# Fitting a helical minibinder to the loops of a DUF2141 protein

A loop phenylalanine, surrounded in the model by side chains from three binder helices, was the most distinctive residue of the site. It belonged to the target, a DUF2141 domain-containing protein from Treponema. Structures and binding outcomes alike were predictions from a modelled interface, not measurements.

Target sequence: MKKIIFIFTILLTVFTGLYSEETGPEFEVTLNITNIETIEGKLFLSIYQDAQSFKKKEPLKTVSVQVDGKEMTITEKLPQGEYVFFVYQDINKNDKLDRNFLGMPKEPVGYGNHKGGRPGGFNKLKIEIKENKSVDIKLFKI

Starting minibinder, 94 residues: SKSPEELKKEEEELEKIEKDEEEIDKYIEELRERLRKKREENPNAGKNEDDPDYLNAKWTLVFFEEKYAEFKKDPVYEPVLPEMERLIDKLKKI

Co-folded model of the target and the binder:
Amino acid sequence: MKKIIFIFTILLTVFTGLYSEETGPEFEVTLNITNIETIEGKLFLSIYQDAQSFKKKEPLKTVSVQVDGKEMTITEKLPQGEYVFFVYQDINKNDKLDRNFLGMPKEPVGYGNHKGGRPGGFNKLKIEIKENKSVDIKLFKI
Amino acid sequence: SKSPEELKKEEEELEKIEKDEEEIDKYIEELRERLRKKREENPNAGKNEDDPDYLNAKWTLVFFEEKYAEFKKDPVYEPVLPEMERLIDKLKKI
Repeated sequence: MKKIIFIFTILLTVFTGLYSEETGPEFEVTLNITNIETIEGKLFLSIYQDAQSFKKKEPLKTVSVQVDGKEMTITEKLPQGEYVFFVYQDINKNDKLDRNFLGMPKEPVGYGNHKGGRPGGFNKLKIEIKENKSVDIKLFKI
Repeated sequence: SKSPEELKKEEEELEKIEKDEEEIDKYIEELRERLRKKREENPNAGKNEDDPDYLNAKWTLVFFEEKYAEFKKDPVYEPVLPEMERLIDKLKKI
């Protein structure tokens, strides 16, 4: 079977560049999402800036893209900082991550800097961004 | 005595748990089959502790044991405990 790999390029348009000096330099973060076993629905990327927001599930930024391959790339620009990157695949298109009675995700999920097993908190998963960086996120289903 | 609304909510919650248990049983069987195939196809594969499916099974077991301990404290959940125990045993054998 021929695999058709579509690379989505998200064009970021900065409208108010005249007064964006306060944010400092931004770095391009390339998120490589792999192990997408079902080519359906959307990926939702959530980016967290600190432990409190991560615990409360209040992301700094959320991006969604249609799933069209077994591997996908999302490109984002972020100022220097420490971040947690979380992805889930919304297969049933209800725009949320469904969980069972155990609190386990019912759909594939992945974290940047995840080494397997229980992901842990912000301090375990955080990635420092101080230059352009590539982040690998392998989806798994619980 | 409990109100009709409270009884209905309890019944609906138990039904949802029972449906989740069926889905989790299917998930556990899928993990077992993937691990079986990996062990057959790659006899020199890494240790089980490095395999994502093995780690996910053990992570699932932690969720179950924590929730089981919580549910044992409340008689409402007694009907779902036997299936939880069966699934915990299946996970321990992985």

That phenylalanine, target F101, initially touched binder I17, D20, E21, I24, K67, F71 and M84, while binder W59 lay against a second patch around target P119. Throughout, residues numbered 99 or higher are the target's and the rest are the binder's. Each step mutated the current lead, the best design up to that point.

## 1. D20H

D20, in helix 1, touched target N100 and F101, hydrogen-bonded to the F101 backbone and formed a salt bridge with K106. Applied to the starting binder, D20H was predicted to be highly detrimental to binding. No reliable pose emerged, so any explanation was tentative, but a bulky ring may have fitted this polar site poorly.

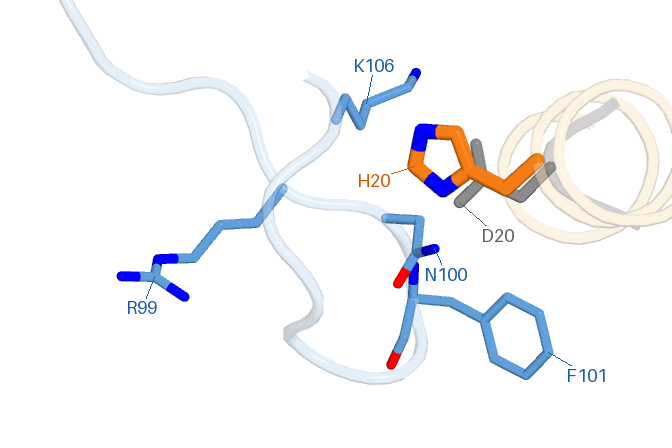
D20H overlaid on the earlier pose, with the old side chain gray, the new one orange, and target R99, N100, F101 and K106 blue. Throughout, dashed lines are the polar contacts of just the one model drawn; the text follows the consensus of the predictions, so the two can differ.

## 2. E23D

E23, also in helix 1, formed another salt bridge with target K106. Introduced into the current lead, E23D roughly preserved predicted binding and was not retained. The shorter aspartate made no lasting target contact, suggesting that this bridge was dispensable.

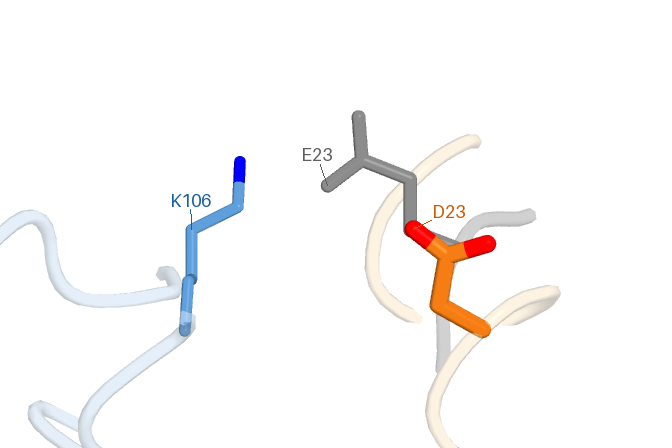
E23D beside target K106.

## 3. F63M

F63, in helix 2, rested against target L102 and M104. The computed verdict on F63M was a gain, and it became the current lead. Methionine kept both contacts, while binder W59 reached M104 and F64 reached F101. A flexible hydrophobic chain probably let its neighbours settle closer than the rigid ring had.

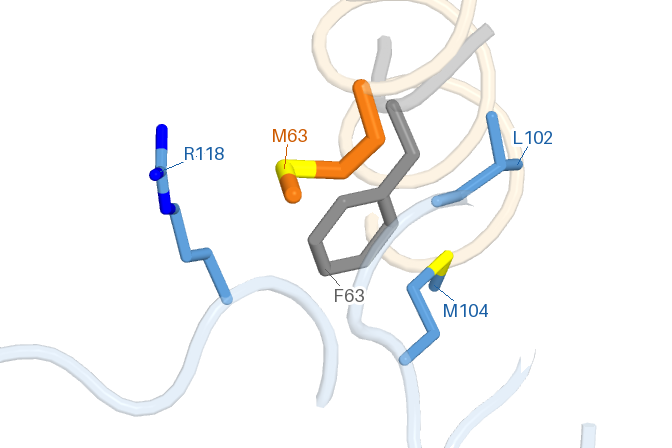
F63M with target L102, M104 and R118.

## 4. I17Y, W59V and E66Y

I17 touched target F101, W59 spanned M104, G117, R118, P119 and F140, and E66 grazed R118. With I17Y, W59V and E66Y, the complex was expected to be far less stable. Y17 still met F101, but V59 retained only R118 and Y66 had no persistent partner. Losing the broad indole ring was a likely cause, although this step did not isolate it.

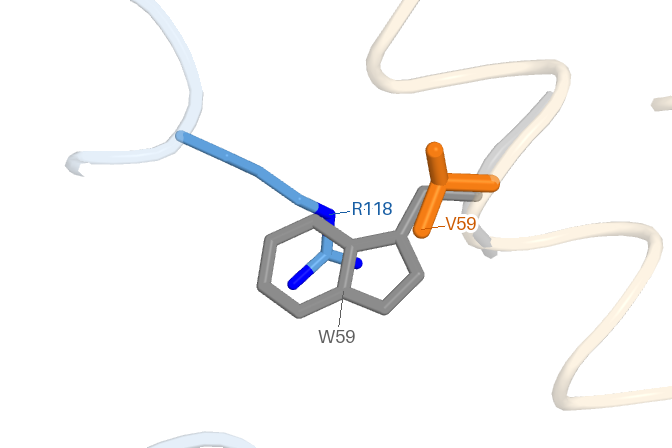
W59V near target R118, with the old binder overlaid on the new pose.

## 5. D20T, I24L and D50T

D20 engaged target N100, F101 and K106, I24 touched L102, and the loop residue D50 had no regular partner. Together, D20T, I24L and D50T were predicted to be about neutral, and the current lead stayed. T20 kept its packing without the hydrogen bond or salt bridge, L24 still met L102, and T50 remained free. Either those polar links were not essential or the other mutations compensated.

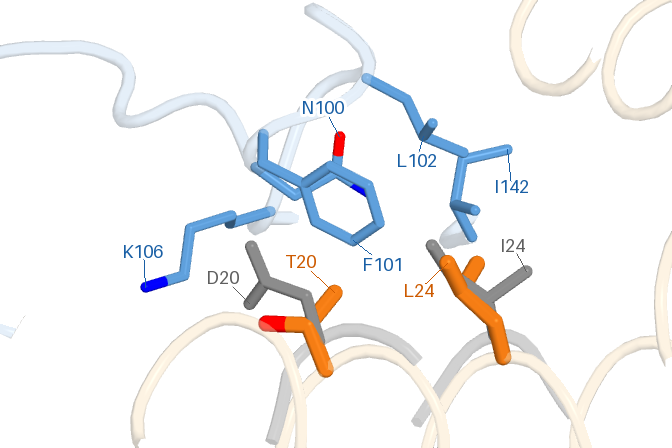
D20T and I24L with target N100, F101, L102 and K106.

## 6. L55Y

L55, in helix 2, lay against target G116. Built into the current lead, L55Y loosened predicted binding. Tyrosine lay on G117 and R118 instead, and binder W59 lost M104, G117 and P119. The ring apparently competed with the tryptophan for this loop, a cost that new contacts elsewhere did not repay.

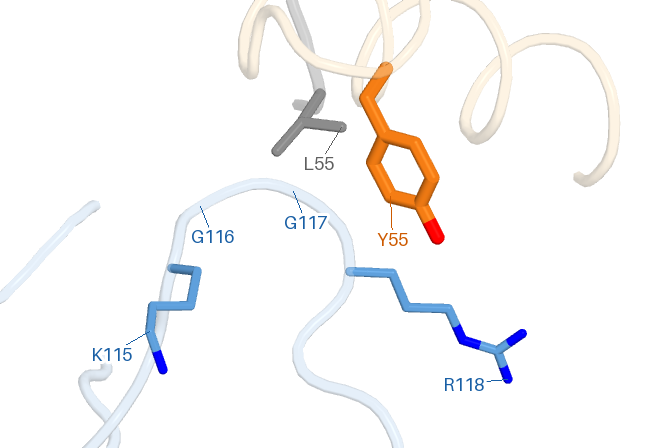
L55Y along target K115 to R118.

## 7. M84F

M84 reached from helix 3 to target F101. For M84F, the modelled result was a loss. Phenylalanine still touched F101, but binder W59 lost M104, perhaps because the larger, stiffer side chain altered how the target loop was seated.

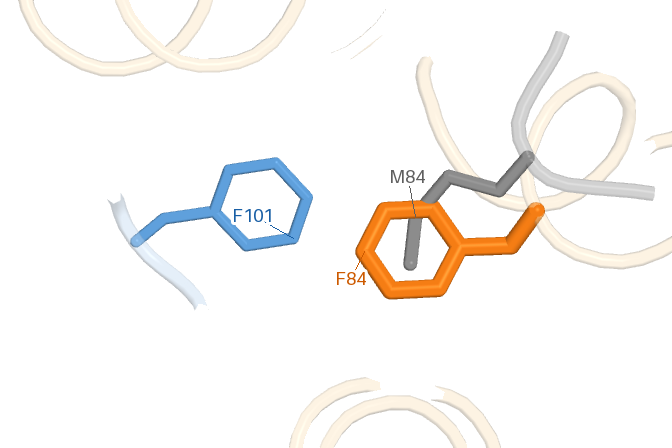
M84F beside target F101.

## 8. M84I

M84I replaced the same methionine against target F101 with a branched side chain. Once the binder acquired it, the complex was predicted to be less stable. I84 met F101, but binder W59, M63 and F64 lost M104, L102 and F101, respectively. Both substitutions suggested that this position suited a slender, flexible chain.

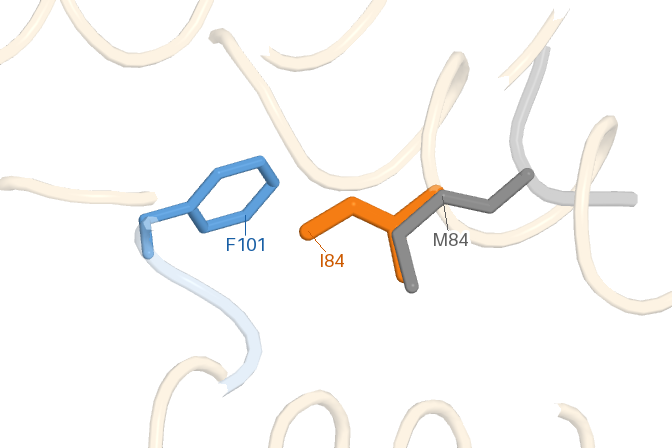
M84I beside target F101.

## 9. I17H, E21R and L55H

I17 and E21 flanked target F101, and L55 touched G116. The combination of I17H, E21R and L55H was predicted to harm binding. H17 and R21 kept F101, while H55 met G117 and hydrogen-bonded to the R118 backbone. Binder N56 lost its hydrogen bond to G117, and W59 lost M104 and G117. This resembled step 6, although H55 could not be blamed alone.

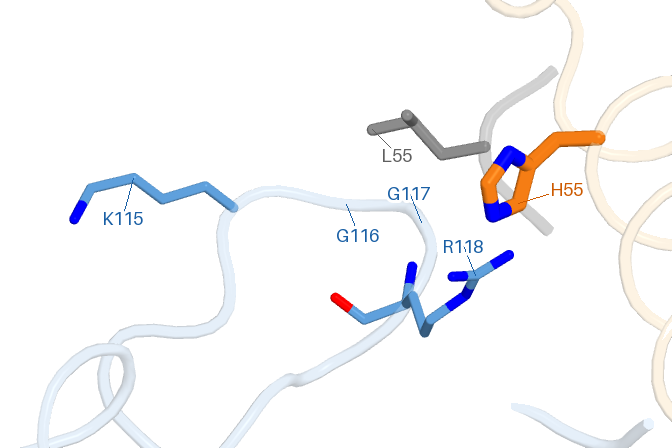
L55H along target K115 to R118.

## 10. D20E

D20 still touched target N100, bonded to the F101 backbone and paired with K106. Engineered into the current lead, D20E tightened predicted binding and was carried forward. Glutamate made the same contacts, which therefore did not explain the gain. Its extra methylene may have let the carboxylate reach its partners with less strain.

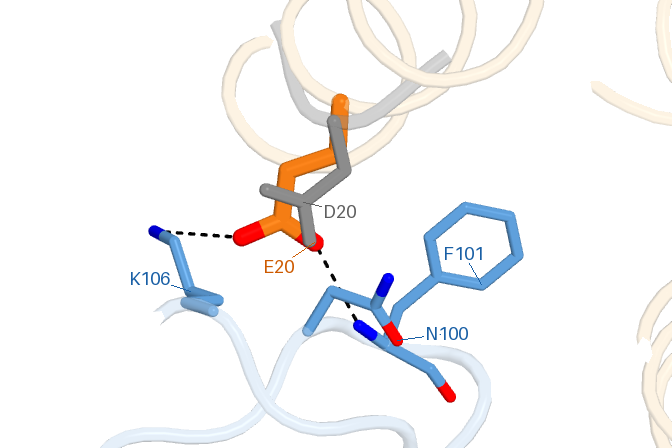
D20E with target N100, F101 and K106.

## 11. P52D, W59Y and M63W

P52 skimmed target K115 to G117, W59 covered the patch around P119, and M63 touched L102 and M104. The computed verdict on P52D, W59Y and M63W was a large loss. D52 formed a salt bridge with target K138, Y59 kept much of the patch but not M104, and W63 left L102 for G103, M104 and I142. Bulk at position 63 may have shifted the helix, but the individual effects were inseparable.

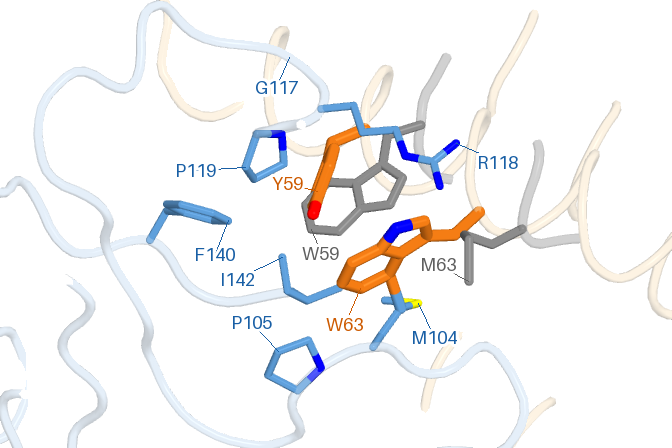
W59Y and M63W with target M104, R118, P119, F140 and I142.

## 12. L55F

L55F placed an aromatic ring, without a hydroxyl, where leucine touched target G116. With this mutation, the modelled complex was far less stable. F55 lay on G117 and R118, binder N56 lost its bond to G117, and W59 lost M104 and G117. The recurring pattern implicated the ring itself rather than its polar groups.

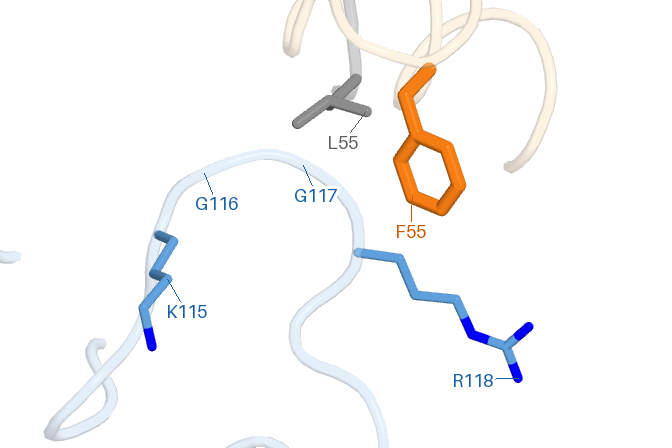
L55F along target K115 to R118.

## 13. F64P

F64, within helix 2, contacted target F101 and L102. In this binder, F64P was predicted to be severely detrimental to binding. The variant could not be placed reliably on the target. Proline lacks the amide hydrogen needed for helical hydrogen bonding, and it probably distorted this central helix.

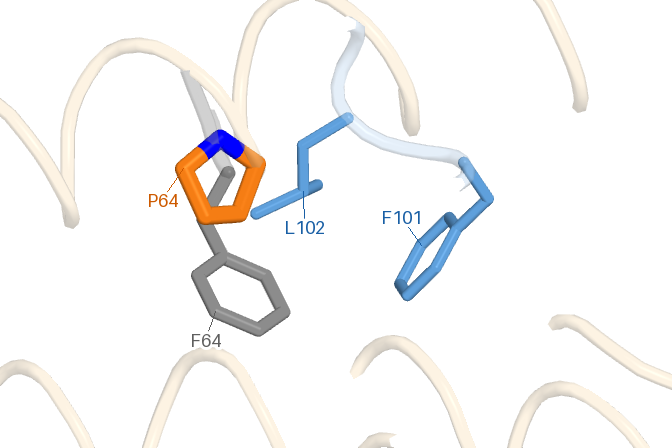
F64P overlaid on the earlier pose, with target F101 and L102.

## 14. W59I

W59 bridged target M104, G117, R118, P119 and F140. Made alone in the current lead, W59I greatly weakened predicted binding. Isoleucine reached only R118, and binder N56 and F64 lost G117 and F101, respectively. Hydrophobicity apparently could not replace the breadth of the indole.

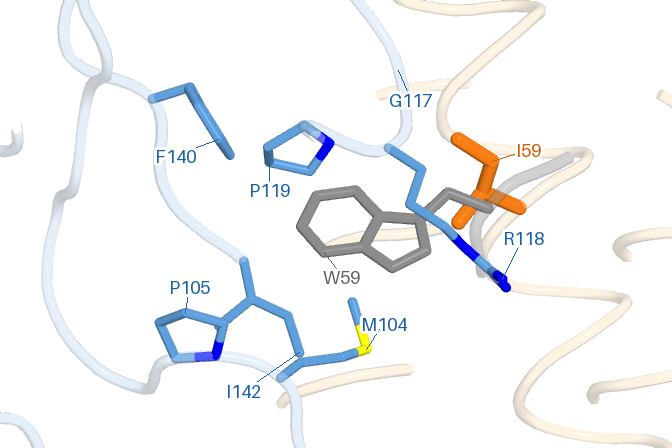
W59I with target M104, G117, R118, P119 and F140.

## 15. E21Q

E21, in helix 1, lay alongside target F101. The prediction for E21Q was essentially neutral, and the current lead kept glutamate. Glutamine made the same contact, suggesting that packing mattered more here than charge.

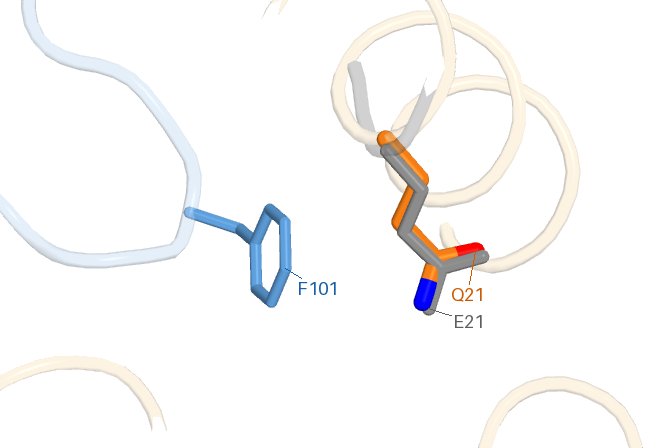
E21Q beside target F101.

## 16. T60I

T60, in helix 2, touched target M104. With T60I in place, the complex was expected to be less stable. Isoleucine also touched M104, and the contacts did not reveal why a larger, more hydrophobic residue fared worse.

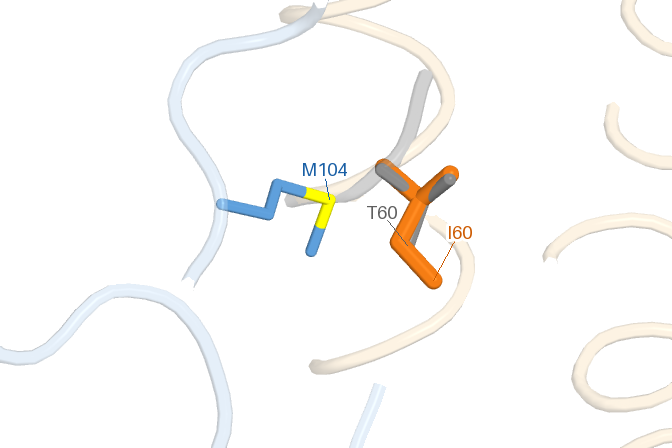
T60I beside target M104.

## 17. V62E, F64L and K67R

V62 only brushed target R118, while F64 and K67 both contacted F101 and L102. Applied together, V62E, F64L and K67R were predicted to benefit binding, and all were carried forward. E62 formed a salt bridge with R118, L64 kept L102, and R67 added a hydrogen bond to the F101 backbone. Binder D50 also paired with target K115. The new polar links plausibly helped, though no single mutation could be credited.

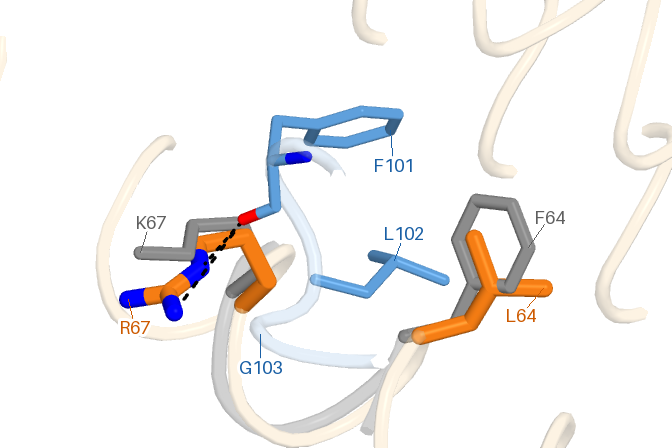
K67R and F64L with target F101, L102 and G103.

## 18. E62K

E62K reversed the charge of the residue now paired with target R118. Introduced into the current lead, it loosened predicted binding. Lysine made only glancing contact with R118, and binder W59 lost its contact with P105. Replacing attraction with repulsion was the likely cause, supporting a role for the acid at position 62.

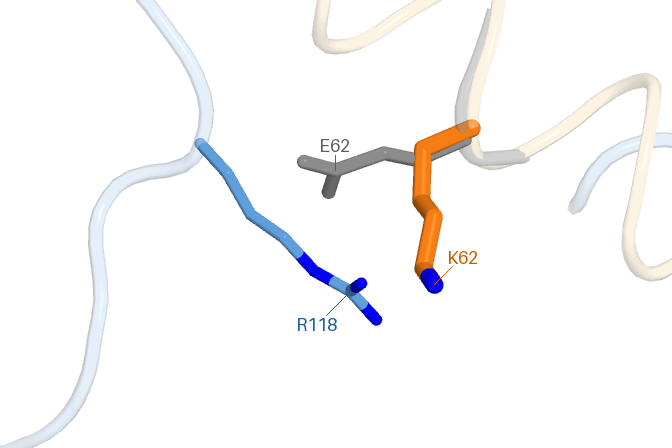
E62K beside target R118.

## 19. I24F

I24, in helix 1, sat against target F101 and L102. For I24F, the computed verdict was a loss. Phenylalanine additionally reached N100 and M104, but binder T60 lost M104 and D50 lost its bridge to K115. The ring may have gained its own contacts by displacing others.

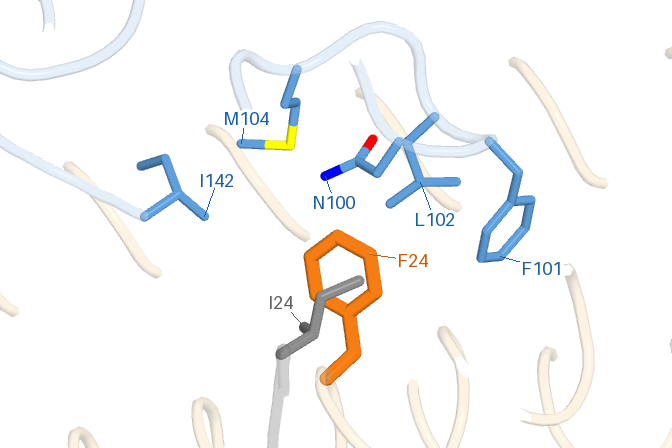
I24F with target N100, F101, L102 and M104.

## The final design and the preferences of the site

The best design arose in step 17 and carried D20E, V62E, F63M, F64L and K67R. It was predicted to bind far better than the starting design, with a confidently modelled interface.

Final sequence: SKSPEELKKEEEELEKIEKEEEEIDKYIEELRERLRKKREENPNAGKNEDDPDYLNAKWTLEMLEERYAEFKKDPVYEPVLPEMERLIDKLKKI

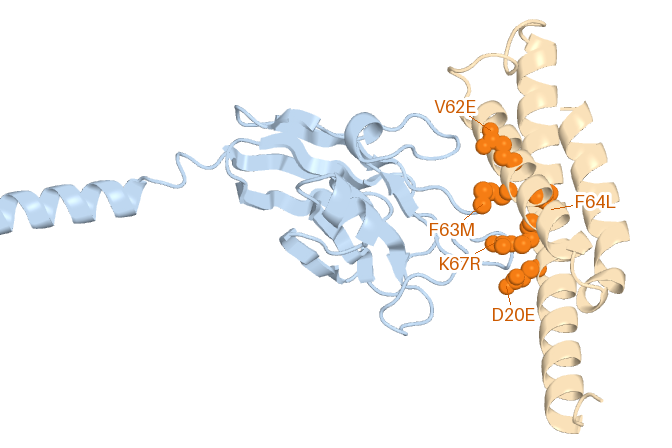
The final complex, with the target pale blue, the binder pale orange and side chains differing from the start as orange spheres.

Around target F101, L102 and M104, the predictions favored a largely hydrophobic cradle formed by binder I17, I24, T60, M63, L64, F71 and M84. Flexible methionine suited positions 63 and 84, isoleucine outperformed phenylalanine at 24, and threonine outperformed isoleucine at 60. At the second patch they favored tryptophan at 59, broad enough to span target M104, P119 and F140, with leucine at 55 leaving it room and N56 bonding to the G117 backbone.

Among the polar positions, the predictions favored glutamate at 20 and 62, facing target K106 and R118. Arginine at 67 bonded to the F101 backbone but, like leucine at 64, was tested only in combination. Positions 21 and 23 tolerated conservative mutations. The models argued against histidine at 20, rings at 24, 55, 63 or 84, small aliphatic residues at 59, a positive charge at 62, and proline at 64 within helix 2.